# Side-chain changes in a minibinder against a Pedobacter histidine phosphatase family protein

The target is a histidine phosphatase family protein from Pedobacter.

Target sequence: MKKLLFFLGCFLVLQQAFAQHSTTVYIVRHAEKQTQDKKNQDPSLNELGKQRAEDLKTYLAKEKIGHIFTTPYKRNQETAAPLAKHLDLGIEFYEAHDTAFLAKRVKQELVGKRILVVGHSNTVIKIAEALGAKLSLKELQEEDYDFIIQLKIKGDKVKSQIKHFGKVHHSSSI

Starting binder: QRMYYEEYQKADEFYKKYGNNPKFQKKLEYYQKKYPRWKNLPLKFVLLFLTKEEFEALKKEFEQ

In silico complex, binder last:
């Protein structure tokens, strides 16, 4: 009886250690935005972008996302909103150009967690690199909306994959 | 602090009503200095980083 309970306790601790040891981060750009009012600095998603936000939810619905980060802009929040609502998660805000702070929080406070980050075309690659990814891309182009960057972080090792989700929408050069 | 999308909509609507009021802008500038982590964001986003008590105090002051 005591030996069985001891082995069960050790097994549970080892499972928690493995979960805390490997961190998964999904990084996307905000979905397609309205462009008809050039004076609007904080446009909402357009109809294509609303569908892409739903496709992001479908893509990640079973990935056990526990933390969602966006910038405060409407397009970024709206990109994450279907998944956040589906999982009953709040959105945590980060400063778009402070990728070092975001990386520190993920690597020090969210070890073993599964995370979505919604960024901008000029920041998503920088966020991945700040987390330790080695990518050939410097940034996404204006027409690049369907990339999803997956990072698996274990100690100092980072594995990265670039995948696509939803309707095809990216430049042919990549 | 995490925020649901519906809470953002409330802050956005509140800013639309009062954002051009100079007294209100001075209050947001005060909070922006109090929370320097967010100093590089447009002033309109300061409402998203207030405590519940701070946000309710602003509502009470301006929605009399």
């Amino acid at each position: 009886m005591k030996k069985l309970l001891f082995f069960l306790g050790c097994f549970l601790v080892l499972q928690q250690a493995f979960a805390q040891h490997s961190t998964t981060v999904y990084i996307v750009r905000h979905a397609e935005k309205q462009t008809q009012d050039k004076k609007n600095q904080d446009p909402s998603l357009n109809e294509l972008g609303k569908q892409r936000a739903e496709d992001l939810k479908t893509y990640l619905a079973k990935e056990k996302i526990g933390h969602i980060f966006t910038t405060p802009y409407k397009r970024n929040q709206e990109t994450a909103a279907p998944l956040a609502k589906h999982l009953d998660l709040g959105i945590e805000f980060y400063e778009a150009h402070d990728t070092a702070f975001l990386a520190k929080r993920v690597k020090q406070e969210l070890v073993g967690k599964r995370i979505l980050v919604v960024g901008h075309s000029n920041t998503v690659i920088k966020i991945a690199e700040a987390l330790g990814a080695k990518l050939s891309l410097k940034e996404l182009q204006e027409e690049d909306y369907d990339f999803i960057i997956q990072l698996k972080i274990k100690g100092d090792k980072v594995k990265s994959q670039i995948k696509h989700f939803g309707k095809v929408h990216h430049s042919s050069s990549i | 602090q995490r925020m649901y999308y519906e809470e953002y909509q409330k802050a956005d609507e509140f800013y639309k009503k009062y954002g051009n009021n100079p007294k209100f802008q001075k209050k947001l500038e005060y909070y922006q200095k109090k929370y320097p982590r967010w100093k590089n964001l447009p002033l309109k986003f300061v409402l998203l980083f207030l405590t519940k008590e701070e946000f309710e105090a602003l509502k009470k002051e301006f929605e009399q």

All structures and binding effects described here are computed predictions; none is measured.

## M3Y+Y4P+K16E+R37K

In the starting binder, our initial parent, Y4 rests on target G90 and R37 on target F101, while M3 and K16 have no steady partner. This mutant is predicted to bind less avidly than the parent. It has no reliable pose, so the cause is unclear.

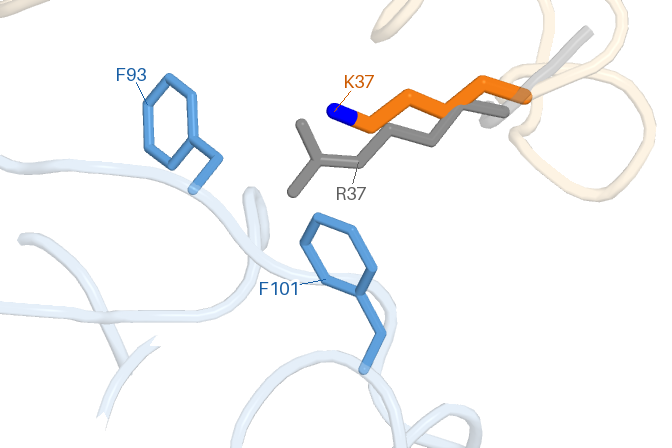
R37K overlaid on the parent's pose near target F93 and F101, with the old side chain gray, the new one orange and target residues blue. Here and below, any dashes link polar atoms that lie close in one sampled model; only those that persist from model to model count as bonds in the text.

## K16M+R37V+N40L+F45M

Binder R37 touches target F101, N40 touches target H97, and F45 covers target P72 and Y73; K16 is free. Should these changes be made, recognition is predicted to deteriorate. The model cannot place the mutant confidently, though losing the F45 ring may contribute.

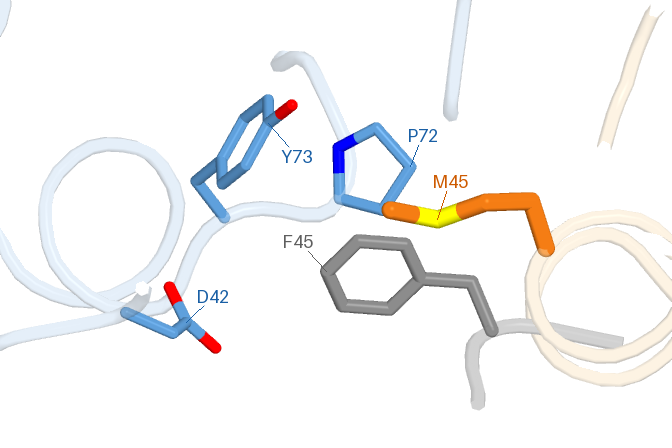
F45M beside target D42, P72 and Y73.

## M3L+L41A+K44L+F45L

M3 is unengaged, but L41 leans on target E95, K44 forms a salt bridge with target D42, and F45 covers target P72 and Y73. The mutant's predicted affinity is lower than the parent's. No dependable pose emerges; disturbing these neighboring contacts together may be too costly.

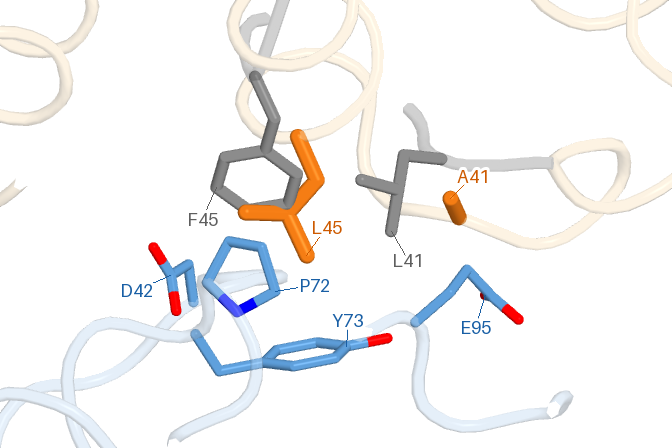
F45L and L41A with target D42, P72, Y73 and E95.

## R2N+Y8N+L41Q+L48I

R2, Y8 and L41 meet target G90, Q77 and E95 respectively, and L48 sits on target P72 and F93. This mutant is expected to bind less avidly than the parent. Its placement is uncertain, but the amides plausibly offer less packing surface.

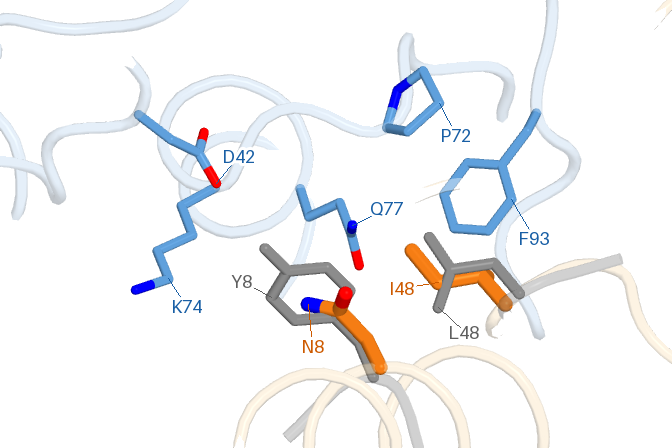
Y8N and L48I overlaid on the parent's pose near target P72, Q77 and F93.

## Y8N+W38M+P42T+L48F

Y8 touches target Q77 and L48 touches target P72 and F93, while W38 and P42 only graze target E95 and Y73. With these changes, modelled recognition deteriorates. Without a trustworthy pose, no single change can be blamed.

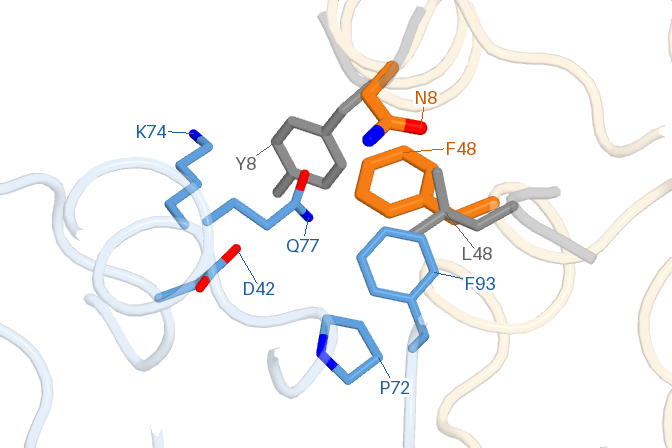
Y8N and L48F overlaid on the parent's pose near target P72, Q77 and F93.

## Y8A+R37E+L48F+F49W

Y8 meets target Q77, R37 meets target F101, and L48 and F49 share target P72 and F93. Computed affinity is lower than the parent's. The binding mode is unresolved, though enlarging two adjacent side chains might crowd their shared patch.

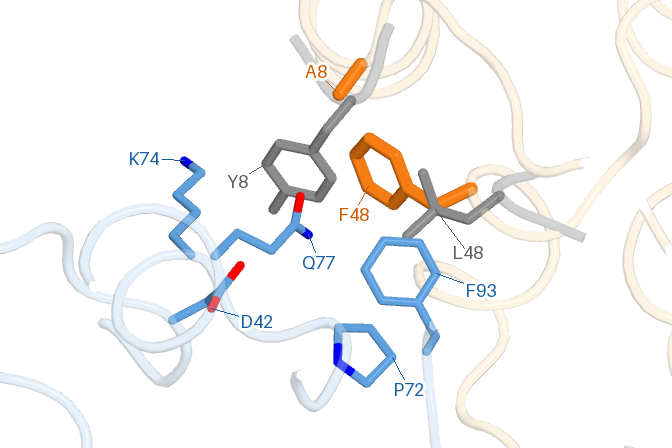
Y8A and L48F overlaid on the parent's pose near target P72, Q77 and F93.

## D12N+K16D

Both residues lie in the binder's first helix, and neither touches the target consistently. This mutant is predicted to bind far more avidly, and it becomes the parent.

N12 now lies against target K74, Y4 reaches target D88, and Y5 reaches target Q77 and K85. D16 has no steady contact, although swapping lysine for an acid could ease the helix's approach to the positive target K74. The similar K16E appeared in a mutant predicted to be weaker, but alongside other changes. Neither D12N nor K16D is tested alone, so the credit belongs to the pair.

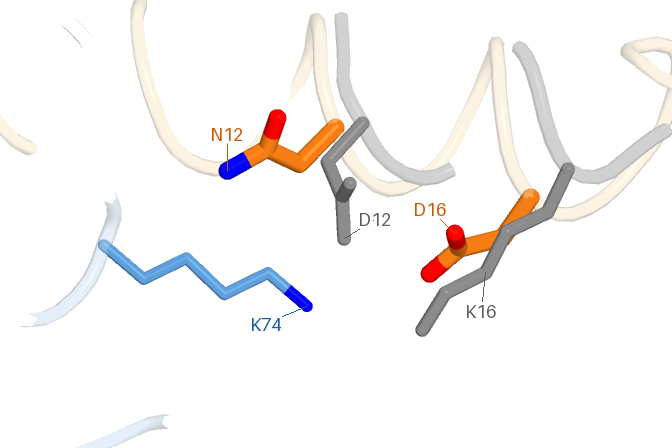
D12N and K16D with target K74.

## Q1W+Y8M+L41Y+F45Y

In the new parent, Y8 hydrogen-bonds to the backbone of target P72 and K74 and also touches target Q77 and F93. Q1 skims the target's I91–F93 stretch, L41 meets target E95, and F45 covers target P72 and Y73. Should these changes be made, predicted recognition deteriorates sharply.

W1, Y41 and Y45 gain hydrogen bonds to target F93, A96 and D42 respectively. However, M8 lacks the tyrosine's hydrogen bonds, and Y5 leaves target K85. Those losses may matter, but the contacts do not clearly explain so large a drop.

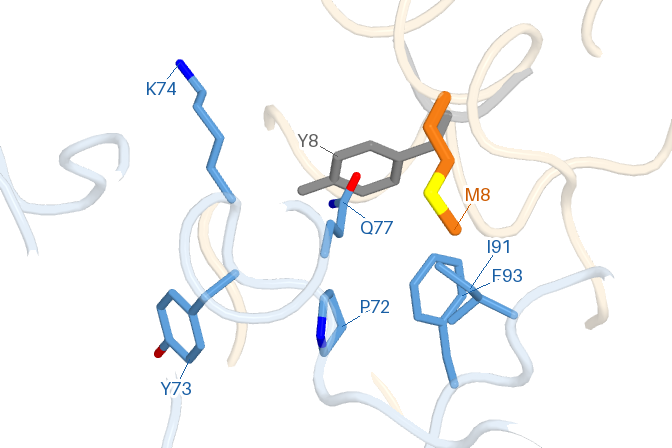
Y8M among target P72, K74, Q77, I91 and F93.

## R2Q+Y4L+E6K+P42S

R2 rests on target G90 and Y4 spans target D88, L89 and G90, while E6 and P42 brush target K85 and Y73. Predicted affinity is much lower than the parent's. No convincing pose is found, perhaps because the binder's N-terminal loop loses its hold.

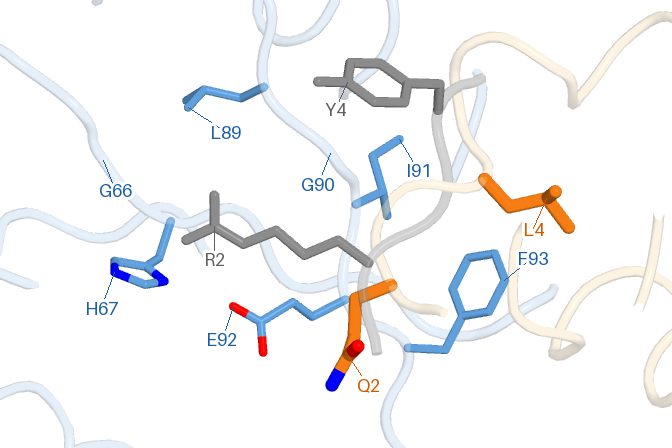
R2Q and Y4L near target G66, H67, L89, G90 and E92.

## Y5L+Y8V+Q32R+K44Q

Y5 lies along target Q77, E78, A81 and K85, and Y8 bonds to the backbone of target P72 and K74. K44 pairs with target D42 but sits near the like-charged target K74; Q32 is free. This mutant is expected to bind more avidly, and it becomes the parent.

L5 touches target A81 and K85, V8 touches target F93, Q44 only grazes target D42, and R32 stays free. Elsewhere, R37 gains a salt bridge to target D98 and F49 reaches target Y94. Compact hydrophobic side chains and less repulsion may let the binder seat better. In this combination, the Y8 hydrogen bonds appear dispensable.

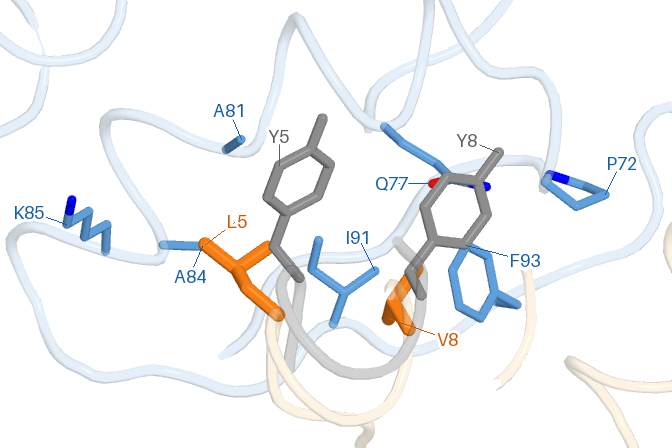
Y8V and Y5L with target Q77, A81, K85 and F93.

## R2Q+Y4I+F45D+F49V

R2 now hydrogen-bonds to target H67 and the G66 backbone, and Y4 covers target L89 and G90. F45 contacts target D42, P72 and Y73, and F49 contacts target P72, F93 and Y94. With these changes, recognition is expected to deteriorate greatly.

Q2 and I4 hardly reach the target, and D45 and V49 keep only target P72 as a packing partner. D45 also brings a negative charge beside target D42. Lost packing and added repulsion probably compound each other.

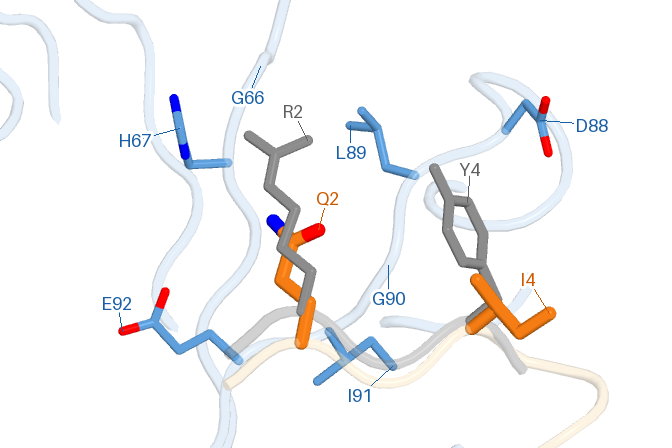
R2Q and Y4I near target G66, H67, L89 and G90.

## L41D+Q44N+F45S+L48Y

L41 meets target E95, Q44 brushes target D42, F45 covers target D42, P72 and Y73, and L48 sits on target P72 and F93. Modelled affinity is far below the parent's.

N44 and Y48 gain hydrogen bonds to target D42 and Q77. But D41 faces the like-charged target E95, S45 retains only target P72, and R37 loses its bridge to target D98. The new bonds apparently cannot cover these costs.

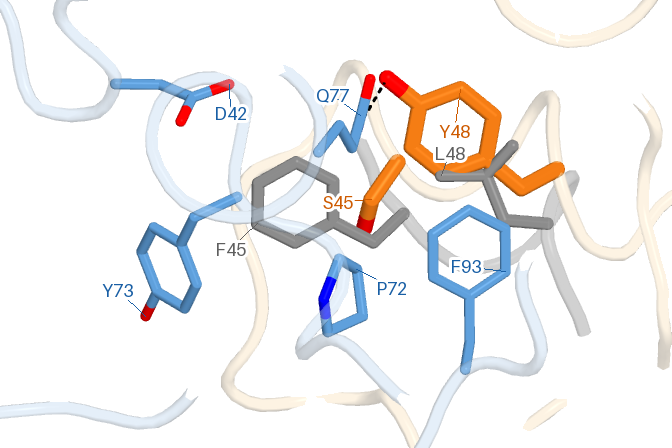
L48Y and F45S with target D42, P72, Y73, Q77 and F93.

## Q1M+Y4T+V8A+L48F

Q1 skims target I91–F93, Y4 covers target L89 and G90, V8 meets target F93, and L48 meets target P72 and F93. This mutant is predicted to bind about as well as the parent, which is kept.

F48 adds target Q77, A8 still reaches target F93, and D16 pairs with target K74. Meanwhile, M1 remains marginal and T4 gives up most of the tyrosine's contact. Gains and losses may cancel.

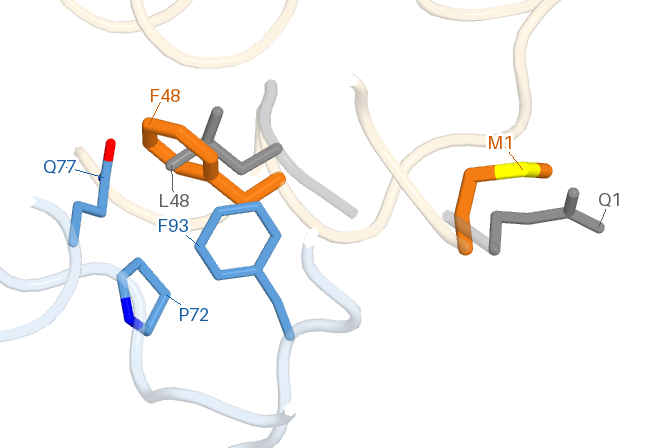
L48F and Q1M with target P72, Q77 and F93.

## R37E+P42T+F45V+F49M

R37 pairs with target D98 and leans on target F101, P42 grazes target Y73, and the F45 and F49 rings share target P72. Should these changes be made, computed recognition deteriorates severely. There is no reliable pose, but an acid near target D98 and the removal of both rings are plausible causes.

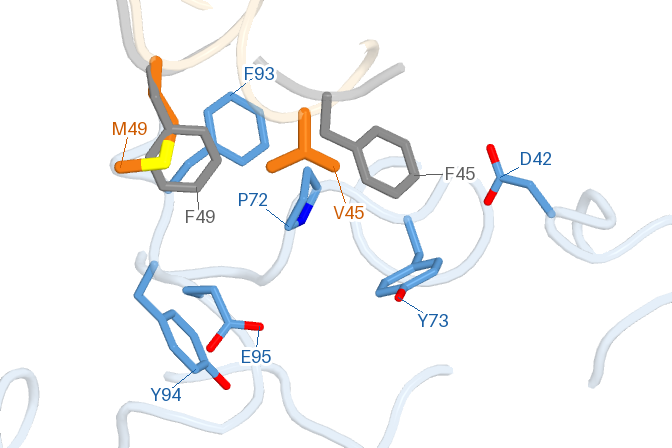
F49M and F45V overlaid on the parent's pose near target P72, Y73, F93 and Y94.

## N20K+L41R

Both are binder loop residues: N20 has no lasting contact, and L41 rests on target E95. Predicted affinity is much lower than the parent's.

R41 forms a salt bridge with target E95, while K20 stays free. However, R37 loses its bridge to target D98, F45 leaves target D42, and F49 leaves target Y94. The new charge pair may shift the binder off better contacts, though an effect of K20 cannot be excluded.

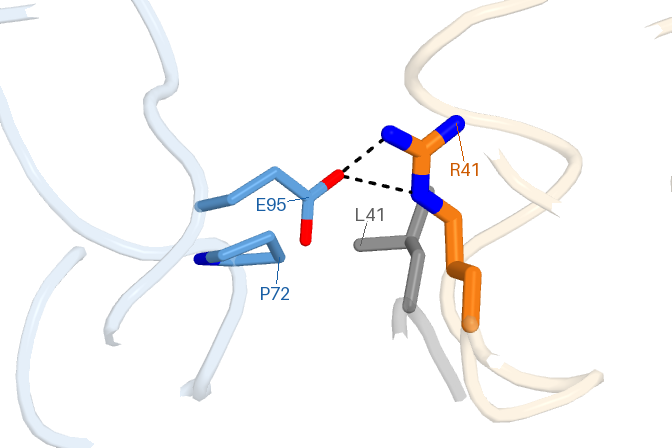
L41R beside target P72 and E95.

## P42K+F45Y+L48F+K59V

P42 grazes target Y73, and K59 is unengaged. In the binder's third helix, F45 covers target D42, P72 and Y73, and L48 touches target P72 and F93. This mutant is predicted to bind more avidly, and it becomes the parent.

Y45 keeps the ring's contacts and hydrogen-bonds to target D42, as Q44 now does too. F48 extends to target Q77, while K42 and V59 add no contact. Fuller aromatic packing with a polar edge is a reasonable explanation. Still, F45Y and L48F each appeared in mutants that did not improve, so context probably matters.

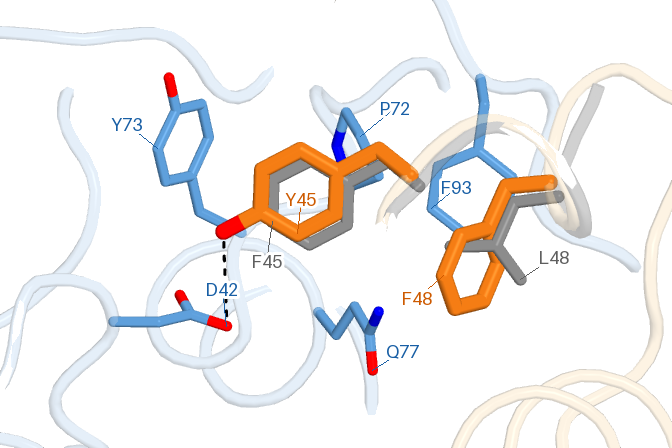
F45Y and L48F with target D42, P72, Y73, Q77 and F93.

## Y4I+F49Y

Y4 lies over target L89 and G90, and F49 over target P72, F93 and Y94. With these changes, recognition is predicted to deteriorate.

Y49 keeps its packing and adds a hydrogen bond to the target Y94 backbone, but I4 scarcely reaches target G90. Either the lost ring or the cost of burying a hydroxyl could outweigh that bond.

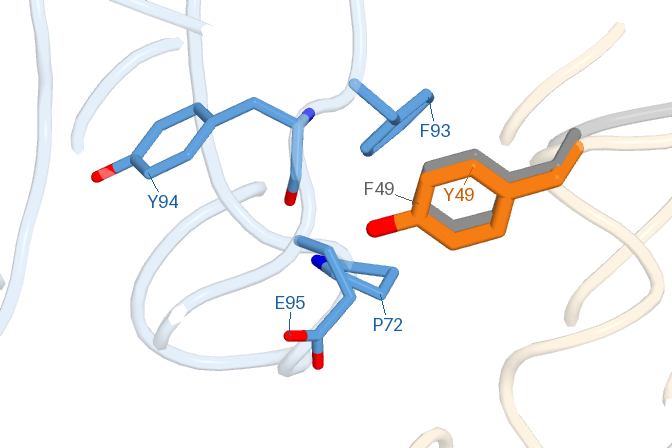
F49Y with target P72, F93, Y94 and E95.

## Y4L+R37K+F48W+F49L

Y4 covers target L89 and G90, R37 engages target D98 and F101, and F48 and F49 share target P72 and F93. Computed affinity is far lower than the parent's. The mutant cannot be placed with confidence; even these conservative swaps may spoil the fit.

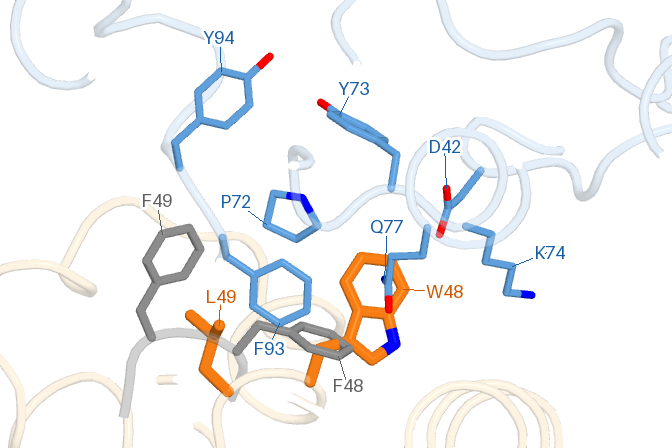
F48W and F49L near target P72, Q77, F93 and Y94.

## The resulting design and what the target wants

The best design carries Y5L+Y8V+D12N+K16D+Q32R+P42K+K44Q+F45Y+L48F+K59V and is predicted to bind far better than the starting binder, with a confidently modelled interface.

Final sequence: QRMYLEEVQKANEFYDKYGNNPKFQKKLEYYRKKYPRWKNLKLQYVLFFLTKEEFEALVKEFEQ

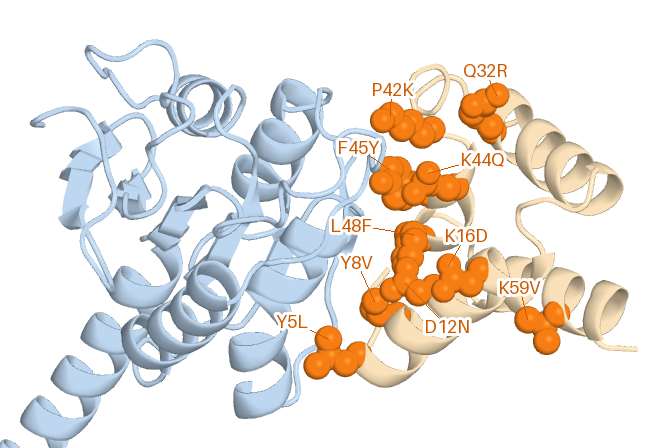
The whole final complex, with the target pale blue, the binder pale orange and side chains that differ from the start as orange spheres.

Because changes always come in groups, preferences at single positions are inferences. The predictions favor an aromatic cluster, binder Y45, F48 and F49, over target P72, Y73, F93 and Y94. Neutral hydrogen-bonding groups suit its rim: binder Q44 and Y45 for target D42, and binder N12, introduced together with D16, for target Q77.

Near the N-terminus, they favor R2 against target G66, H67 and E92, the M3 backbone paired with target I91, and a tyrosine at 4 over target L89 and G90. Compact hydrophobic residues fit at 5, against target A81, A84 and K85, and at 8, against target Q77 and F93. Further along, they favor R37 for target D98 and F101, and L41 against target E95.

The predictions argue against removing the rings at binder 45 and 49, putting leucine or isoleucine at 4, replacing R2 or R37, or placing either charge at 41. An added hydrogen bond or salt bridge is no guarantee of better predicted binding, especially when existing packing is lost.